Designing a minibinder against thiamine-phosphate synthase

How does a small helical protein hold on to a surface where charged side chains, which prefer water, lie beside hydrophobic ones, which prefer to be buried? This site on thiamine-phosphate synthase from Bacillaceae poses that problem, mixing glutamates with leucines and isoleucines across helices and an adjoining loop.

The target sequence is: MNTVRDMLKLYFVMGSPNCTRNPRQVLKESIDGGVTLFQLREKGHGALQGEEKRQLAKELQAICKENNVPFIVNDDVDLAIELQADGVHIGQEDEPIDAVKTKIGSMLLGVSTHNIEEALLAIEKGADYIGVGPMYETKTKSDARDVMGPLMIKNMRSEGIEIPIVGIGGISLGKVRDVMNAGSDGVAVVSAISLANSAKDAAEELMNEIRSSD

The starting binder, 67 residues long, is: SLERMRALFRQAVQLARAGEFDAARGYLRQLEAMPGEDPEERQQIRLHARYARRLIDRKEAEARRRQ

The predicted pose of the binder on its target:
Amino acid sequence: MNTVRDMLKLYFVMGSPNCTRNPRQVLKESIDGGVTLFQLREKGHGALQGEEKRQLAKELQAICKENNVPFIVNDDVDLAIELQADGVHIGQEDEPIDAVKTKIGSMLLGVSTHNIEEALLAIEKGADYIGVGPMYETKTKSDARDVMGPLMIKNMRSEGIEIPIVGIGGISLGKVRDVMNAGSDGVAVVSAISLANSAKDAAEELMNEIRSSD
Amino acid sequence: SLERMRALFRQAVQLARAGEFDAARGYLRQLEAMPGEDPEERQQIRLHARYARRLIDRKEAEARRRQ
Repeated sequence: MNTVRDMLKLYFVMGSPNCTRNPRQVLKESIDGGVTLFQLREKGHGALQGEEKRQLAKELQAICKENNVPFIVNDDVDLAIELQADGVHIGQEDEPIDAVKTKIGSMLLGVSTHNIEEALLAIEKGADYIGVGPMYETKTKSDARDVMGPLMIKNMRSEGIEIPIVGIGGISLGKVRDVMNAGSDGVAVVSAISLANSAKDAAEELMNEIRSSD
Repeated sequence: SLERMRALFRQAVQLARAGEFDAARGYLRQLEAMPGEDPEERQQIRLHARYARRLIDRKEAEARRRQ
């Protein structure tokens, strides 16, 4: 799926707890810097709930639509459907993949995976892309599994996994090339953009590393 | 064993990528015939075999369209 691979190049993941500035402004700046896909991940300490979450989601979606950047919702399948988001992203602890696929119809489905077995199940159940992580140590998202880093992507590709892959977890400037060289179609980042002094400049620098990768 | 499963899977996929579809299906049949020692291993064999079959079929269809 060449179009999905193009979307995955610079995948910005953010919710209000990831920002010290207005998330709307951070998103606008990051898109100006070259973000190709955005995921709303509104969870964790201080995350908005209910109508406040819905209002934030609508505003971020409008920014994405205005700039032709697809808008993905993390976990909250009902919200994604209500907003007519471009897709949903789920993890291993969420609703079963095939149940989600049934609900969302033709919307994009991304699934977080940590090994080849999870990848094969996600593919069988209809994922359009998978996230593979953690690439590096991070407090943004983690599980109890050992960190394999880019080697996990390389192993998946050598075993014949061809689905679009985005590397995620602890990725910052200077680490992108190794992730891309392992066979990733892009990188997903949170704090490397959301906490940068200039979200635009951070996105530009990350995209430059992506483009320079073979 | 899981090692043999992965080896058969890798061979089937590599041959399909090379356009050797009959040879790829030979390895797929061996993979499908693996007995599996417990339910988890049997499920892994099944997942690998279904993926390999879909990949071989897709690669062959793509090759025929280019003919």

Every structure and outcome here is computed rather than measured, with binding judged at the predicted interface.

At the start, the binder's helix 1 places R6 by target E117, F9 and R10 by target E159, and R17 by target G160. Its helix 3 runs across target residues E117 to E124 and reaches the target loop from G160 to E162. Each candidate is made from the best design so far, called the reference, and compared with it.

1. After H48R, how well does the binder bind? Better than before, the prediction says. The histidine in helix 3 rests against target L120. Arginine keeps that contact and adds a salt bridge to target E117, plausibly because its long hydrocarbon stem and charged tip can serve both neighbours. This candidate becomes the reference.

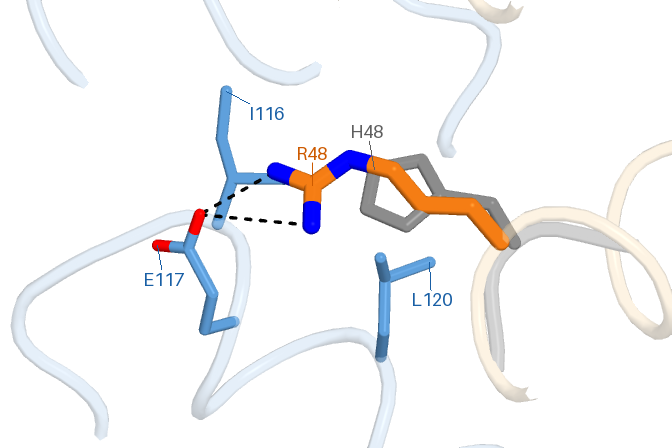
H48R is shown with target I116, E117 and L120, with the old side chain in gray, the new one in orange and target residues in blue. Dashes in these pictures mark polar contacts in a single prediction; a bond that most other predictions lack is treated as absent in the text.

2. In which direction does R17E move binding? Predicted binding goes down. In the reference, R17 in helix 1 forms a hydrogen bond to the backbone of target R157. The candidate cannot be placed reliably on the target, so its contacts are unknown, although glutamate lacks arginine's ability to donate such a bond. R17 stays.

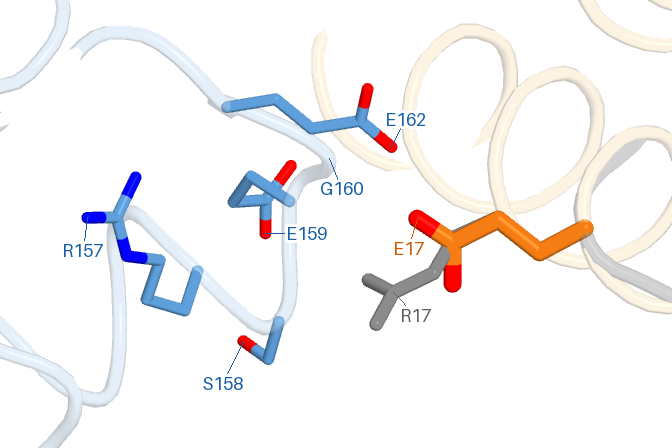
R17E is overlaid on the earlier design's pose, near target R157, S158, E159, G160 and E162.

3. Does the V13I candidate outperform the reference? It is predicted to, and the replacement is kept. Valine in helix 1 lies against target E159, whereas isoleucine only grazes E159 and G160. These contacts do not explain the gain.

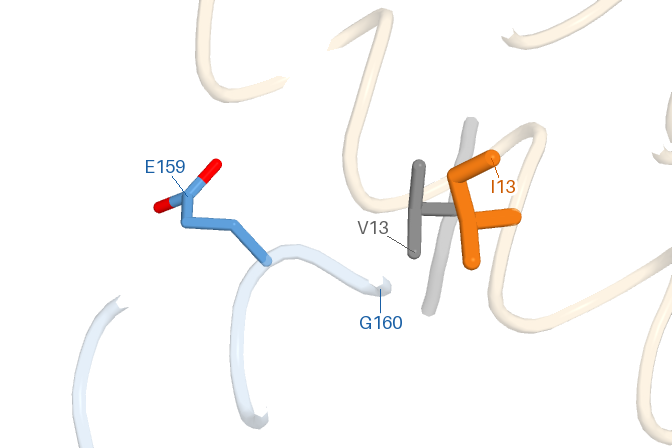
V13I is shown beside target E159 and G160.

4. How does R17Y alter the interaction? The modelled interaction weakens. In the current reference, binder R17 forms a salt bridge with target E162, and tyrosine offers a hydrogen bond instead. A neutral hydroxyl is probably a poorer partner for that carboxylate than a positive charge. The reference stands.

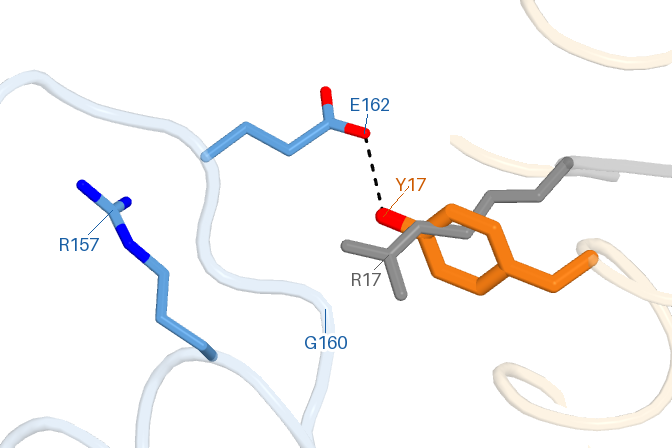
R17Y is shown with target R157, G160 and E162.

5. Does the binder attach better after R58Y? No, it is predicted to attach far less well. R58 in helix 3 pairs with target E162, while tyrosine finds no lasting contact. The lost salt bridge is the likely cause, and arginine is retained.

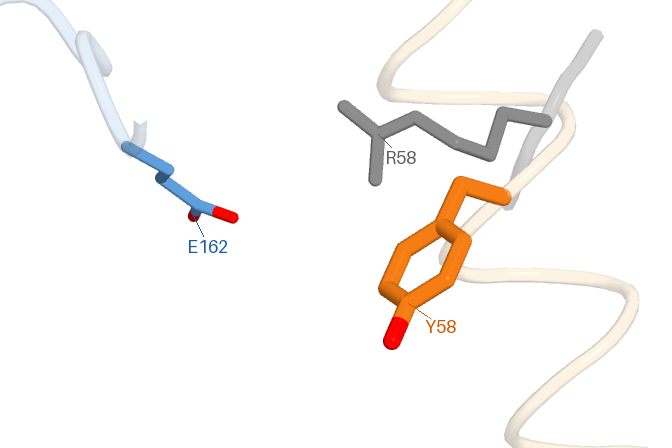
R58Y is shown beside target E162.

6. What would you anticipate from K59R? The prediction is essentially no change. Both lysine and arginine at this helix 3 position form a salt bridge with target E162, which suggests that the charge matters more than the shape carrying it. The reference keeps K59.

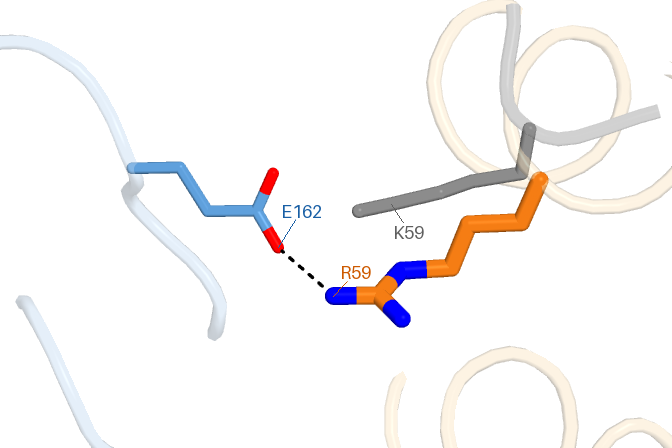
K59R is shown beside target E162.

7. How well does the binder bind with F9D and R48E together? Far less well, by prediction. In the reference, binder F9 leans on target E159, and binder R48 pairs with target E117 while touching L120. No dependable placement emerges for the candidate. New negative charges facing glutamates could well be repelled, but the effect of each replacement cannot be separated. Neither is kept.

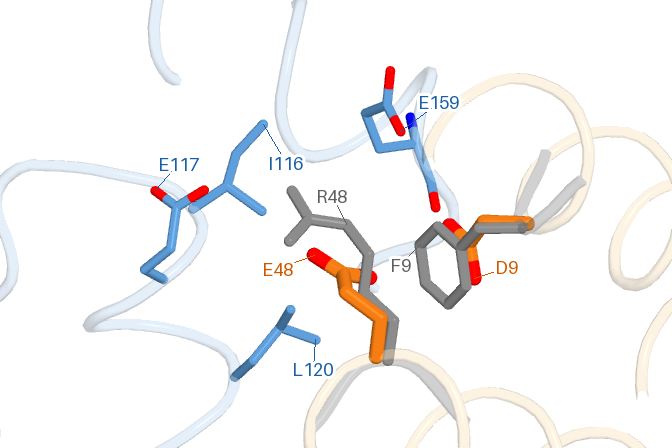
F9D and R48E are overlaid on the earlier design's pose, near target I116, E117, L120 and E159.

8. Which way does binding move with F9Y and Q44K? Predicted binding rises by a large margin. Tyrosine preserves the ring's contact with target E159 and adds a hydrogen bond to its backbone. Lysine in helix 3 lies against target E117 as glutamine does, bringing a positive charge near it, though without a salt bridge. Elsewhere, binder L47 gains contact with target E117 and L120, and binder L55 with target G160, while binder R48 leaves target L120 and binder Y51 leaves target I161. The hydrogen bond, the charge and the repacking may all contribute, so neither replacement earns the credit alone. Both enter the reference.

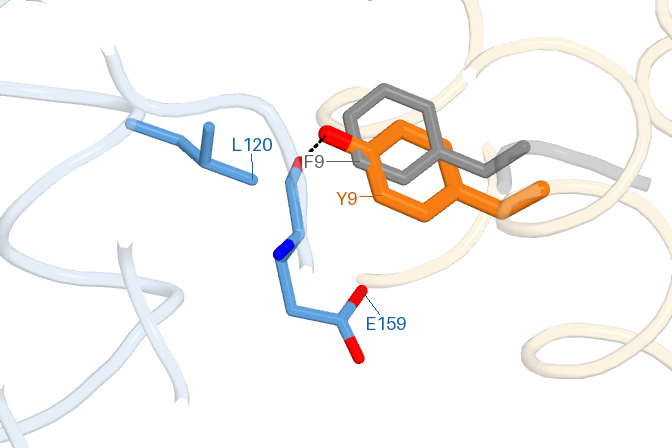
F9Y is shown with target L120 and E159.

9. Is it fair to say that L55I outperforms the reference? No, its computed binding is far poorer. Leucine in helix 3 sits against target G160, which isoleucine only brushes. Glycine has no side chain to meet its partner halfway, so moving the branch nearer the binder's backbone may leave a gap. L55 stays.

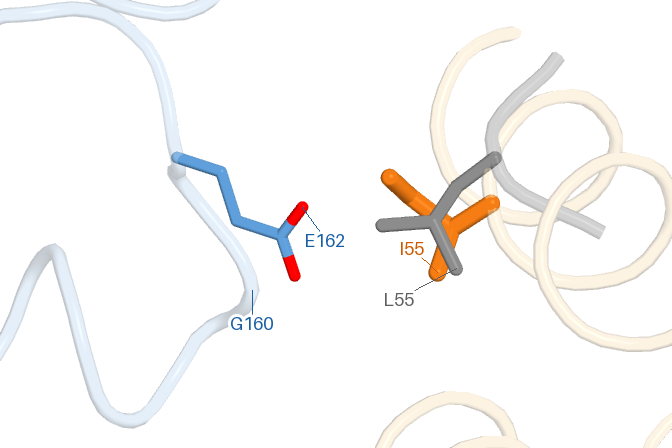
L55I is shown with target G160 and E162.

10. What does Y51H do to the interaction? It diminishes it in the prediction. Y51 in helix 3 covers target L120, I123 and G160 and forms a hydrogen bond to the G160 backbone. Histidine retains only the L120 contact, and binder L47 also loses touch with target E117. The smaller ring seems unable to span both the hydrophobic patch and the loop, and tyrosine remains.

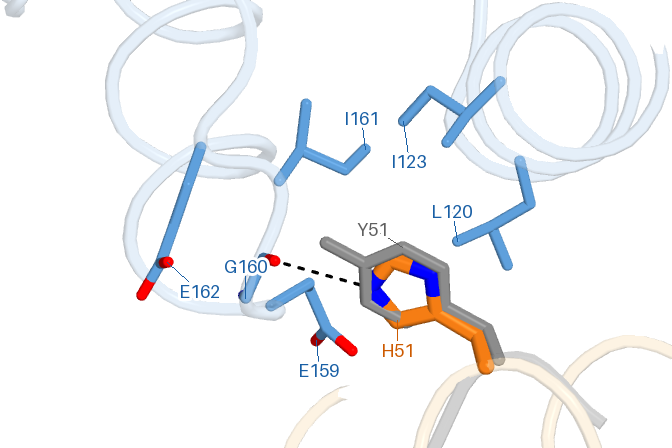
Y51H is shown with target L120, I123, E159, G160, I161 and E162.

11. Does L47Y make the binder attach better? No, its modelled attachment is much weaker. Leucine in helix 3 nestles against target E117, L120 and L121, whereas tyrosine lies on L121 and E124. Binder R48 gains a salt bridge to target E159, and binder Y51 a hydrogen bond to the backbone of target E162. These apparently fail to make up for a bulky ring that fits the patch less closely. The candidate is set aside.

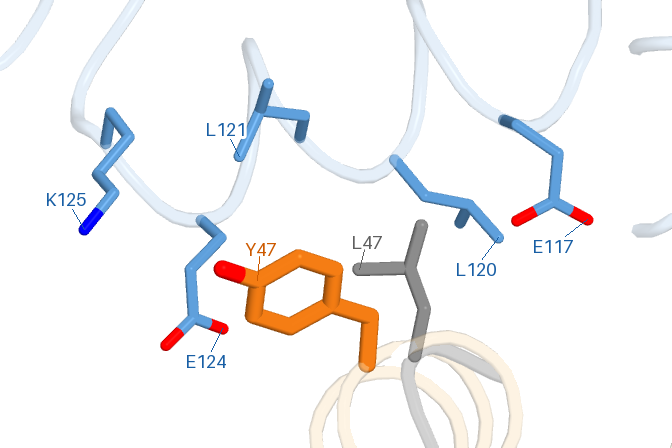
L47Y is shown with target E117, L120, L121, E124 and K125.

12. What outcome would you expect from K59Q? A steep decline in predicted binding. Lysine's salt bridge to target E162 disappears, glutamine holds no stable contact, and binder L55 comes away from target G160. Polarity without charge appears insufficient here, and K59 stays.

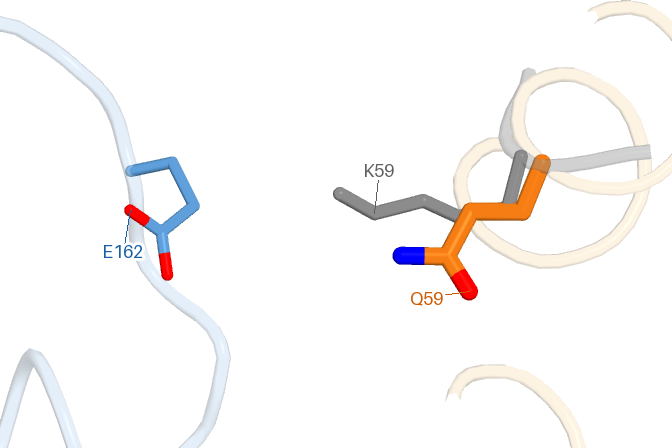
K59Q is shown beside target E162.

13. How well does the binder bind after K59I? Much less well, the prediction says. Isoleucine cannot replace the salt bridge to target E162 and finds no consistent partner. Meanwhile, binder R17 shifts its backbone hydrogen bond from target R157 to S158, binder L47 trades target E117 for E124, and binder R48 regains target L120. With arginine tolerated and both neutral replacements costly, lost charge is the simplest explanation. The reference is unchanged.

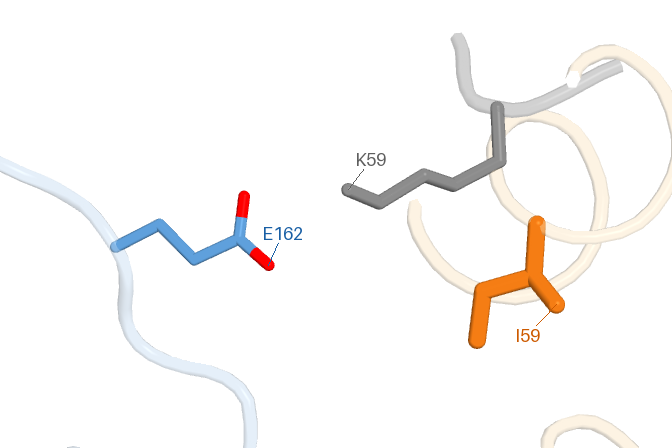
K59I is shown beside target E162.

14. In which direction does R17E move binding when made in the present reference? Sharply downward, as computed. Binder R17 now both bonds to the backbone of target R157 and pairs with target E162. Glutamate gives up these contacts and puts its own negative charge close to E162, so repulsion probably compounds the loss. Arginine is kept.

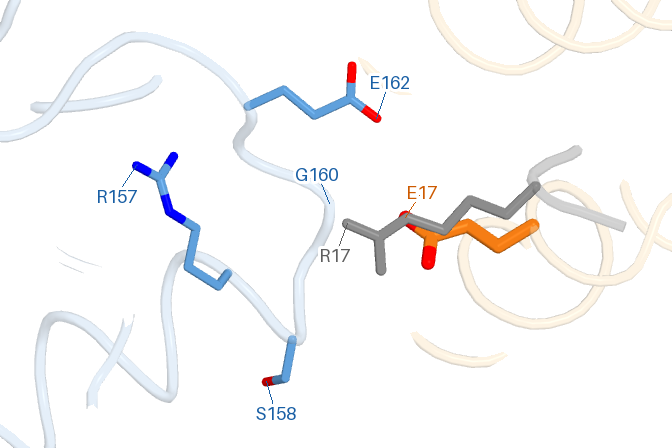
R17E is shown with target R157, S158, G160 and E162.

15. Does R54K outperform the reference? No, predicted binding is on par. R54 in helix 3 forms a salt bridge with target E124, which lysine scarcely reaches. The loss may cost little because lysine keeps the charge and binder R50 also pairs with E124 in the reference. R54 remains.

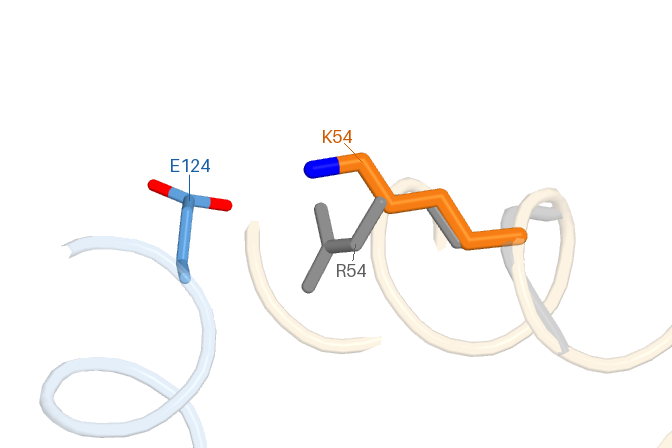
R54K is shown beside target E124.

The best design overall is candidate 8, which carries F9Y, V13I, Q44K and H48R. It is predicted to bind far better than the starting binder, and its interface is modelled with confidence.

Its sequence is: SLERMRALYRQAIQLARAGEFDAARGYLRQLEAMPGEDPEERQKIRLRARYARRLIDRKEAEARRRQ

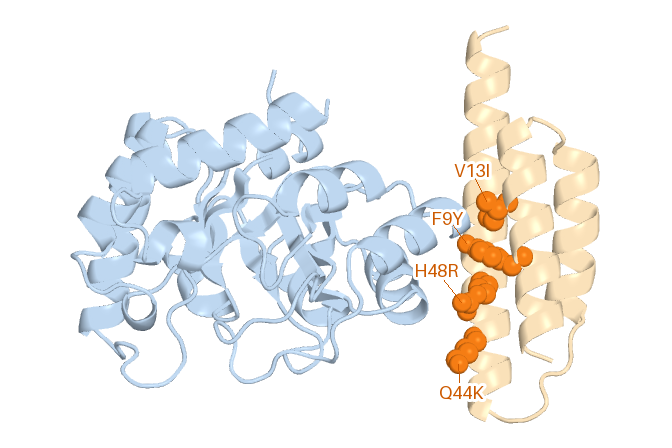
The whole final complex is shown with the target in pale blue, the binder in pale orange and the side chains that differ from the start as orange spheres.

What, then, does this target want from a binder? The predictions favor positive side chains facing its glutamates: binder R17, R58 and K59 at target E162, R48 and K44 at target E117, R10 at target E159, and R50 and R54 at target E124. The group around E162 is especially sensitive, though position 59 accepts either lysine or arginine. Position 54 also tolerates lysine.

Between these charges, the predictions favor a close fit. That means leucine at binder position 47 against target L120 and L121, leucine at 55 against target G160, and tyrosine at 51 reaching from the hydrophobic patch to the loop backbone. Binder Y9, bonded to the backbone of target E159, is favored in combination with K44, and binder I13 is favored for reasons the contacts leave open.

The changes to avoid, on these predictions, are acidic side chains facing the target's glutamates, neutral ones at binder positions 17, 58 and 59, a bulky ring at 47, a shorter ring at 51, and branching close to the backbone at 55.